An exposed strand edge needs hydrogen-bond partners, while a greasy helix face needs shelter from water. This site on a DUF1659 domain-containing protein from Clostridium presents both, and an 80-residue minibinder must cover them together. Every structure and binding outcome here comes from computation, not measurement.

Target: MAITNTKNNTALVIKYTKGQNQDGSPKIQSQKFSKVSGSATDEEIYNLGIVIGSVLISEPTEIKKLDDYTLNEG

Starting binder and initial lead: DEEEEEAEVKGDFSNMPKQVKENAKVIKEVQKEAKKARKKGKSKKKWRKFLKKLKKKVKKYGAKALVLQILYNAAVADLQ

A model of the two together, with the target as the first chain:
């Protein structure tokens, strides 16, 4: 019996600095955008992250793609 | 290691990569305006003025450029 997967969701997470912690280290803020097209390429998702990041207080330090899968019996 | 706060932005983003390509010109205009607002310091009044301009573009373009709504929502969530 082969195990298969089903992609349930692709999310974009944008991390950027927004102010400082008490010790002076950068405070990290993230915004998560769920249900980005599952057929979008990594380049397309990255570009979307850069575009959204351009209206935030600082440029993104990290752009992440999160995929959620269900594992099934094939 | 680092403390992190996460905000979930509501909406359906399934068509947004395509929207970025189709609306590149108006997106560049928004990016220029955001840059100007940041250059004039961290005045909340100047940033709110940028948000008002962006909201007008959201209404102007409507369904043609739904990506503008996403940009507005992200900028508002960032404001606090």
């Amino acid at each position: 019996m082969a195990i298969t997967n089903t992609k349930n969701n692709t999310a974009l997470v944008i991390k950027y600095t927004k102010g400082q912690n008490q010790d002076g280290s950068p405070k990290i803020q993230s915004q998560k955008f769920s249900k980005v097209s599952g057929s979008a390429t990594d380049e397309e998702i990255y570009n979307l992250g850069i575009v959204i990041g351009s209206v935030l207080i600082s440029e993104p330090t990290e752009i992440k793609k999160l995929d959620d899968y269900t594992l099934n019996e094939g | 290691d680092e403390e992190e706060e996460e905000a979930e932005v509501k909406g359906d983003f399934s068509n947004m990569p395509k929207q970025v390509k189709e609306n590149a010109k108006v997106i560049k205009e928004v990016q220029k305006e955001a840059k100007k607002a940041r250059k004039k310091g961290k005045s909340k009044k100047k940033w709110r003025k940028f948000l008002k301009k962006l909201k007008k573009k959201v209404k102007k373009y409507g369904a043609k450029a739904l990506v503008l709504q996403i940009l507005y929502n992200a900028a508002v969530a960032d404001l606090q």

Binder Gln31, in the first helix, hydrogen-bonds to target Ser54. Is Q31V deleterious to binding?

Result: No, it is predicted to be neutral. Valine touches Ser54 without the hydrogen bond, suggesting that the bond adds little. The lead stays, as it does unless a variant outranks it.

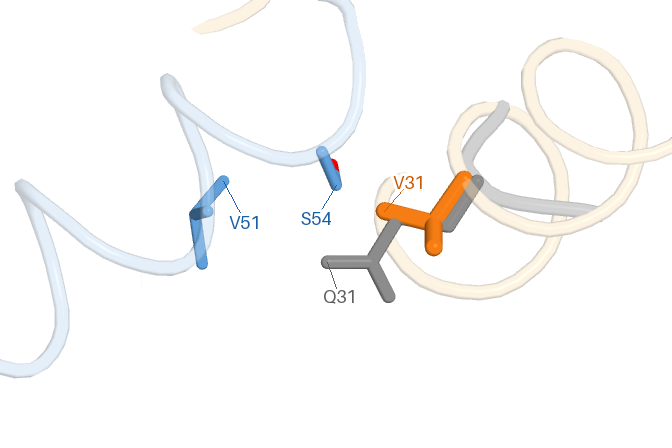
Q31V beside target Val51 and Ser54, with the old side chain gray, the new one orange and target residues blue. These views use one predicted model apiece and draw its polar contacts as dashes; only those that persist from model to model count as bonds in the text.

Binder Glu5 bonds through its backbone to the target strand at Ile28, Gln29 and Ser30. What does E5K mean for target engagement?

Result: Probably no change. Lysine still pairs with Ile28 and Ser30, and backbone pairing plausibly tolerates the reversed charge.

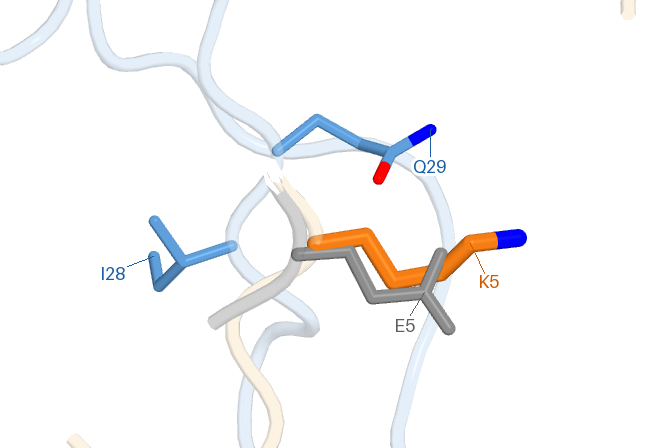
E5K beside target Ile28 and Gln29.

Binder Ala7 pairs with the backbone of target Ser30 and Lys32, while binder Ile70 rests against target Phe33 and Ile52. What do A7V and I70W together do to affinity?

Result: They raise predicted affinity, and this variant becomes the current lead. Val7 keeps the pairing, and Trp70 meets target Leu48 instead. Valine suits strands and tryptophan offers more nonpolar surface, but neither mutation can be credited alone.

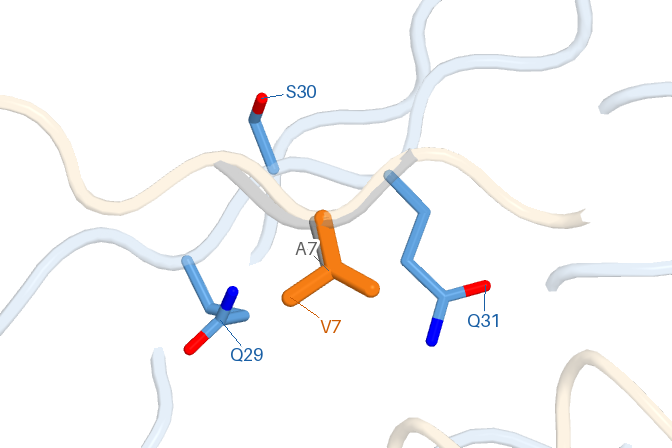
A7V beside target Gln29, Ser30 and Gln31.

Binder Glu5 now bonds to target Gln29 and Ser30, and binder Phe13 nestles against target Phe33 and Val36. Does combining E5S with F13L gain or lose affinity?

Result: It loses predicted affinity. Leu13 keeps those neighbors, but Ser5 drops the Ser30 pairing and binder Trp70 leaves target Leu48. Either weaker pairing or the missing aromatic ring could be responsible.

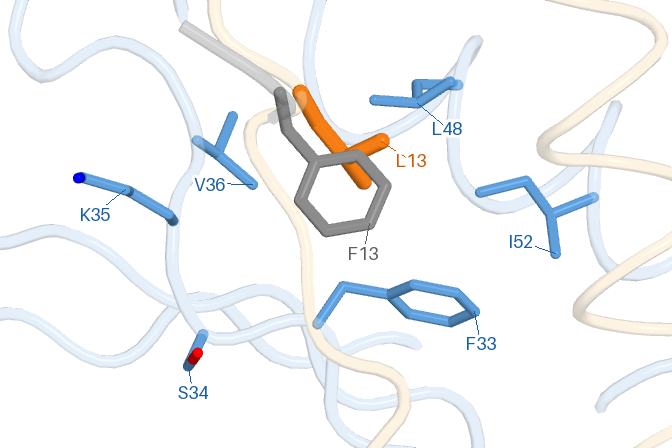
F13L near target Phe33, Lys35 and Val36.

Binder Pro17, early in the first helix, touches target Glu44. Does P17A make the binder stick better?

Result: No, modelled binding stays roughly where it was. Alanine also reaches Glu44, so the proline ring seems dispensable.

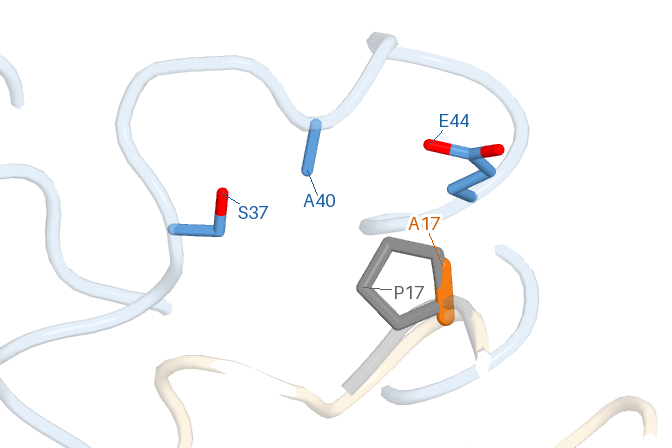
P17A near target Ser37, Ala40 and Glu44.

Binder Val7 pairs with target Ser30 and Lys32. Does V7R harm binding?

Result: Yes, it is predicted to be deleterious. The pairing survives, but arginine brings positive charge close to target Lys18, making repulsion the likely cost.

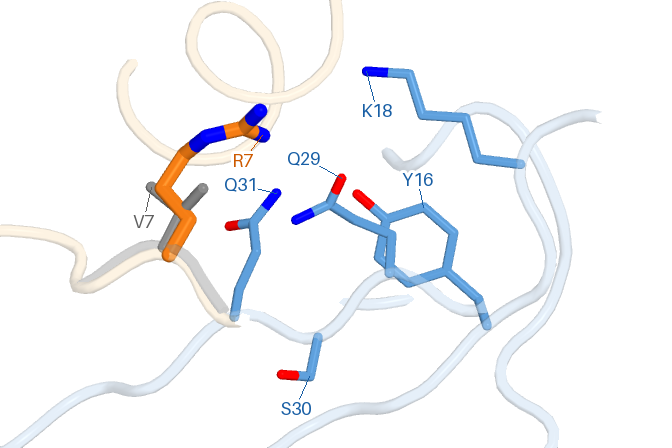
V7R near target Tyr16, Lys18 and Ser30.

Binder Asp78, in the third helix, lies against target Tyr16, Leu56 and Ile57. It hydrogen-bonds to Tyr16 and the Ile57 backbone, while its own backbone bonds to target Lys18. How should D78E affect engagement?

Result: Probably weaker engagement. Glutamate retains the Tyr16 bond but loses those to Lys18 and Ile57. The charge is unchanged, so the extra length appears to be the trouble.

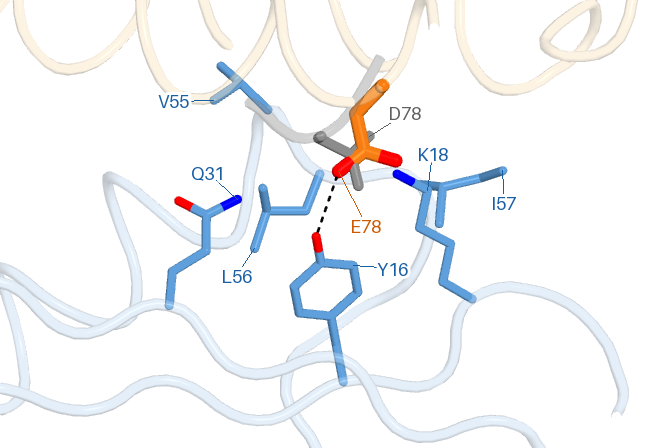
D78E among target Tyr16, Lys18, Leu56 and Ile57.

Binder Phe13 reaches from a loop to target Phe33 and Val36. What does F13H do to affinity?

Result: It reduces computed affinity. Histidine keeps both neighbors and bonds to the backbone of target Ser34, while binder Trp70 loses target Leu48. A polar ring probably suits this greasy patch less well.

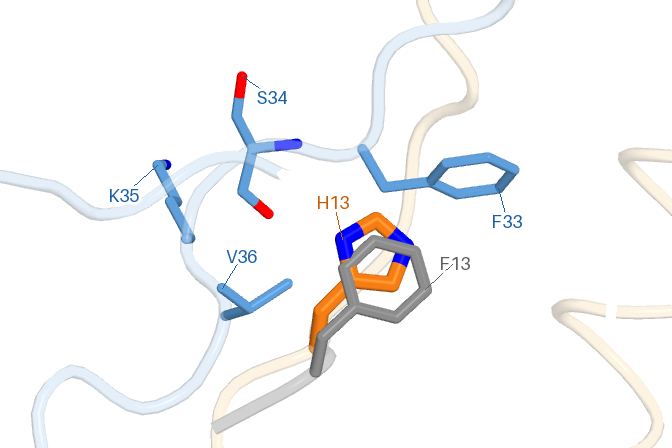
F13H beside target Phe33, Ser34 and Val36.

Binder Pro17 sits against target Glu44. Does P17Y gain or lose affinity relative to the current lead?

Result: It is expected to lose affinity. Tyrosine additionally reaches target Ser37 and Ala40, but binder Trp70 parts from target Leu48. Since alanine is tolerated, the bulky ring may be shifting the binder's seating.

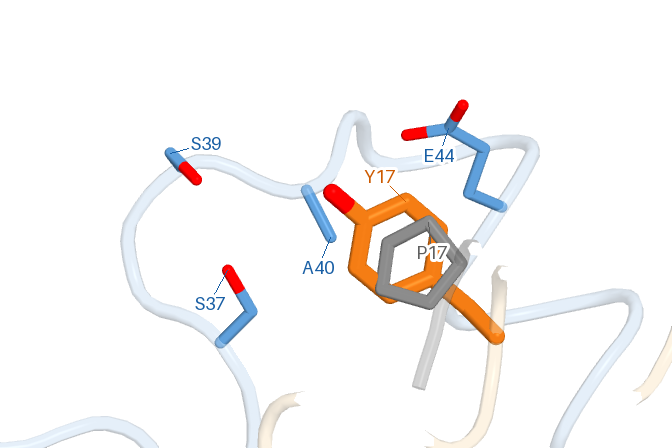
P17Y near target Ser37, Ala40 and Glu44.

Binder Asp78 links to target Tyr16, Lys18 and Ile57 through hydrogen bonds. Does D78R tighten binding?

Result: No, predicted binding is far worse. Arginine touches target Leu56 and Ile57 but makes none of those bonds. A long, positive donor is evidently a poor substitute for a short, negative acceptor here.

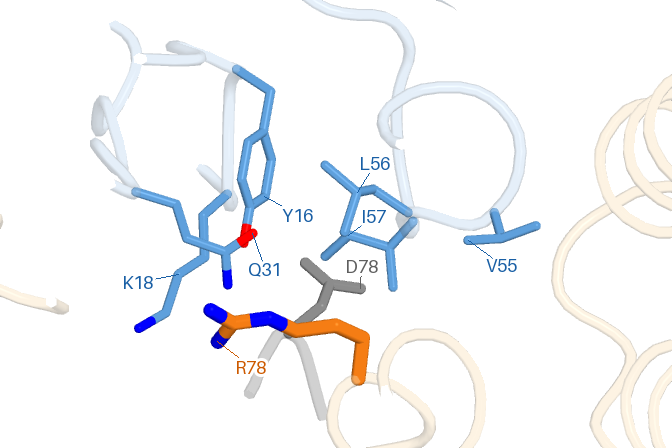
D78R among target Tyr16, Lys18, Leu56 and Ile57.

Binder Ala75, in the third helix, contacts target Val55. Is A75L deleterious?

Result: No, it is predicted to be advantageous, and it joins A7V and I70W in the current lead. Leucine only grazes Val55, so its own target contact does not explain the gain. Binder Arg38 adds bonds to the backbone of target Gly53 and Ser58, hinting at an indirect effect.

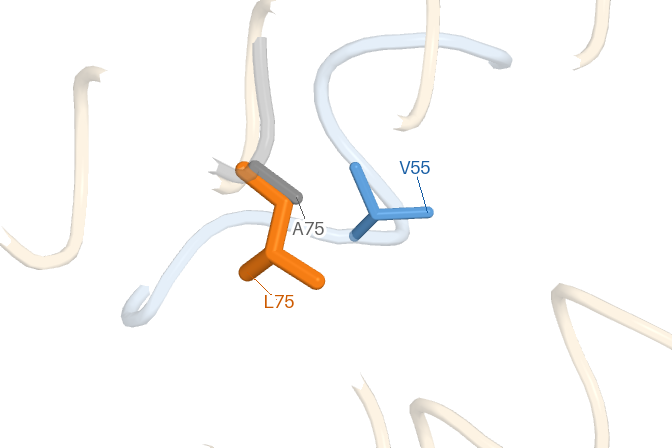
A75L beside target Val55.

Binder Arg38 now bonds to the backbone of target Gly53, Leu56 and Ser58 and forms a salt bridge with target Glu59. What follows for engagement from R38H?

Result: Probably weaker engagement. Histidine keeps only the Leu56 bond, presumably lacking the reach and charge for the rest.

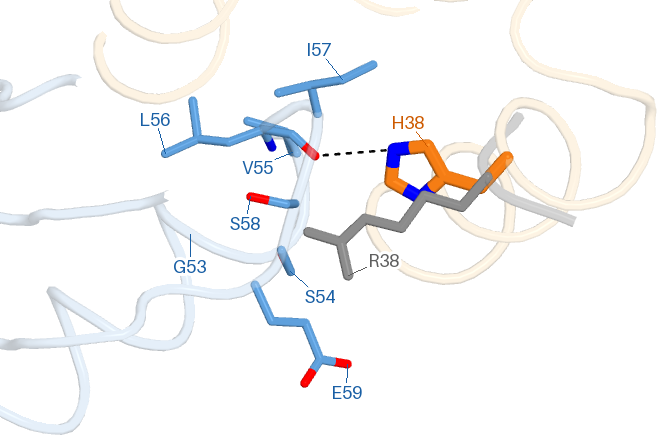
R38H near target Gly53, Leu56, Ser58 and Glu59.

Binder Trp70 leans on target Leu48, and binder Asp78 bonds to target Tyr16, Lys18 and Ile57. What do W70V and D78E do to affinity?

Result: They lower modelled affinity. Val70 contacts target Phe33 and Ile52, and Glu78 loses the Tyr16 bond. D78E is the likelier culprit given its showing alone, though W70V may contribute.

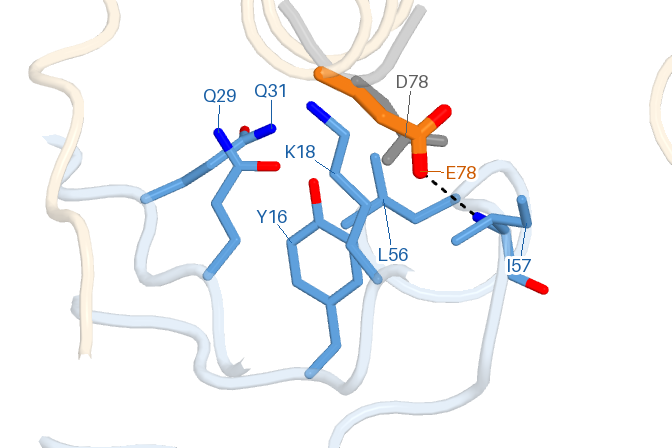
D78E, from the variant with W70V, near target Tyr16, Lys18 and Ile57.

Binder Val9 touches target Gln31 and Phe33 and pairs with the Lys32 backbone, while binder Asp78 holds its usual partners. Does V9Q with D78E gain or lose affinity?

Result: Neither; predicted affinity is conserved, and the current lead stays. Gln9 hydrogen-bonds to target Gln31, while Glu78 gives up its bond to target Tyr16 and bonds to Ser58. These additions may offset the cost of glutamate.

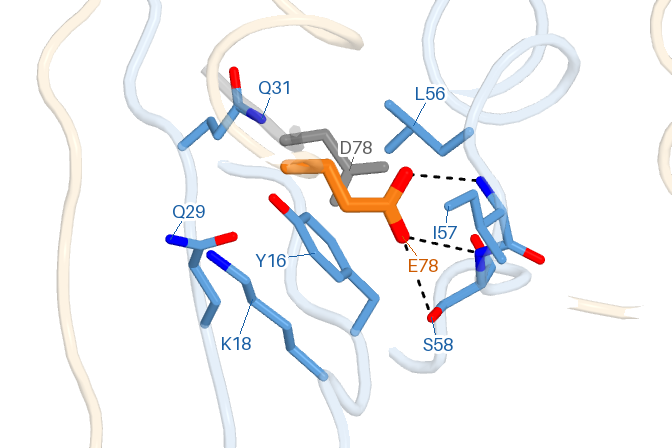
D78E, from the variant with V9Q, near target Tyr16, Ile57 and Ser58.

Binder Phe13 covers target Phe33 and Val36, and binder Arg38 grips the end of the target helix and the following loop. Do F13M and R38F improve binding?

Result: No, computed binding worsens. Met13 keeps its nonpolar neighbors, but Phe38 finds no lasting partner, and binder Ala34, Trp47 and Leu71 lose target Val55. Losing arginine's network probably matters, although the mutations are not separated.

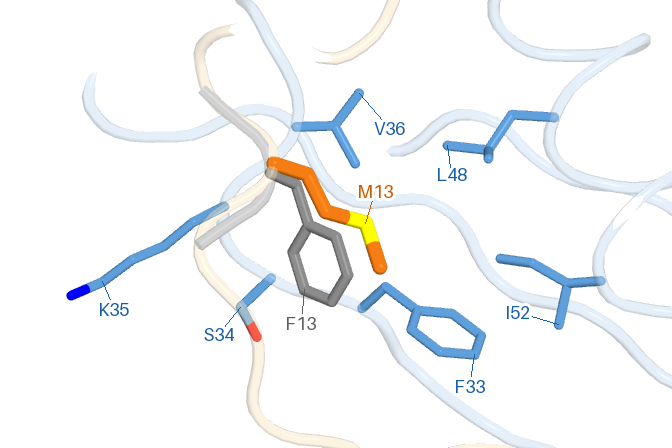
F13M near target Phe33, Lys35 and Val36.

Binder Val67 makes no consistent contact with the target, while binder Trp70 meets target Leu48. Are V67I and W70V together harmful?

Result: No, they are predicted to be neutral. Ile67 just brushes Leu48 and Val70 touches target Ile52, so tryptophan appears replaceable, at least in this pairing.

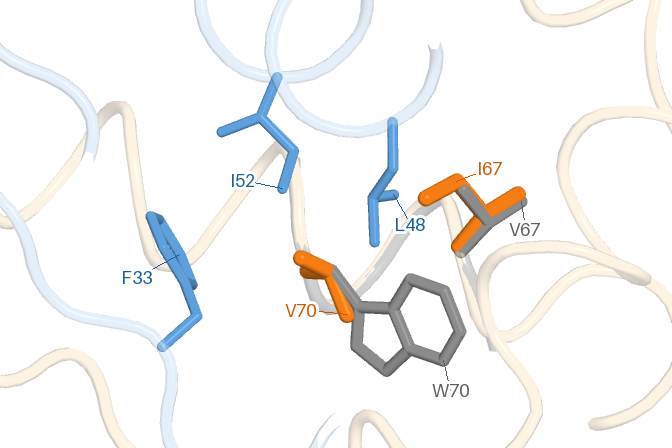
W70V and V67I near target Phe33, Leu48 and Ile52.

Binder Gln31 hydrogen-bonds to target Ser54, and binder Asp78 to target Tyr16, Lys18 and Ile57. What consequence do Q31L and D78N have for engagement?

Result: Probably far weaker engagement. Leu31 touches Ser54 without bonding, and Asn78 keeps the Tyr16 and Lys18 bonds but loses Ile57. Because Q31V is tolerated, suspicion falls on the missing carboxylate, though leucine could share the blame.

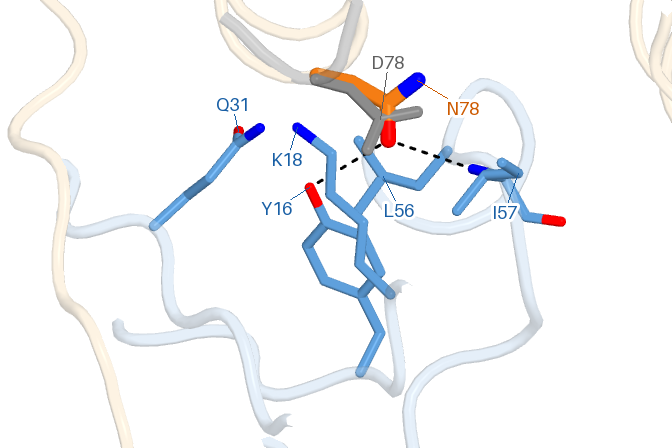
D78N among target Tyr16, Lys18, Leu56 and Ile57.

The best design overall carries A7V, I70W and A75L. It ranks far above the start, with a confidently predicted interface.

Final binder: DEEEEEVEVKGDFSNMPKQVKENAKVIKEVQKEAKKARKKGKSKKKWRKFLKKLKKKVKKYGAKALVLQWLYNALVADLQ

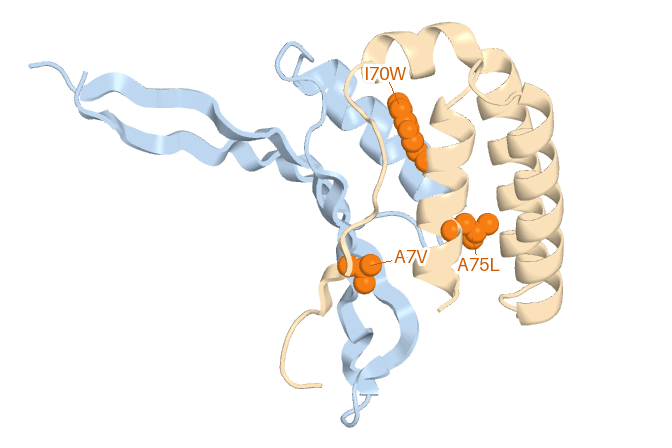
The final complex, with the target pale blue, the binder pale orange and side chains that differ from the start as orange spheres.

The predictions favor a binder that pairs its backbone with target Ser30 and Lys32 and covers target Leu48, Val51, Ile52 and Val55 with nonpolar side chains, such as binder Met16, Trp47 and Leu71. Within that binder, they prefer phenylalanine at 13, leucine at 75, and valine at 7 alongside a hydrophobic residue at 70. Binder Arg38 and Asp78 supply the polar anchors, a long positive donor and a short negative acceptor that engage the loop after the target helix.

The predictions disfavor arginine at binder position 7, a polar ring at 13, a bulky ring at 17 and replacing arginine at 38. Above all, they favor keeping aspartate at 78: glutamate breaks even only alongside V9Q, and the variants without a negative charge there fare worst.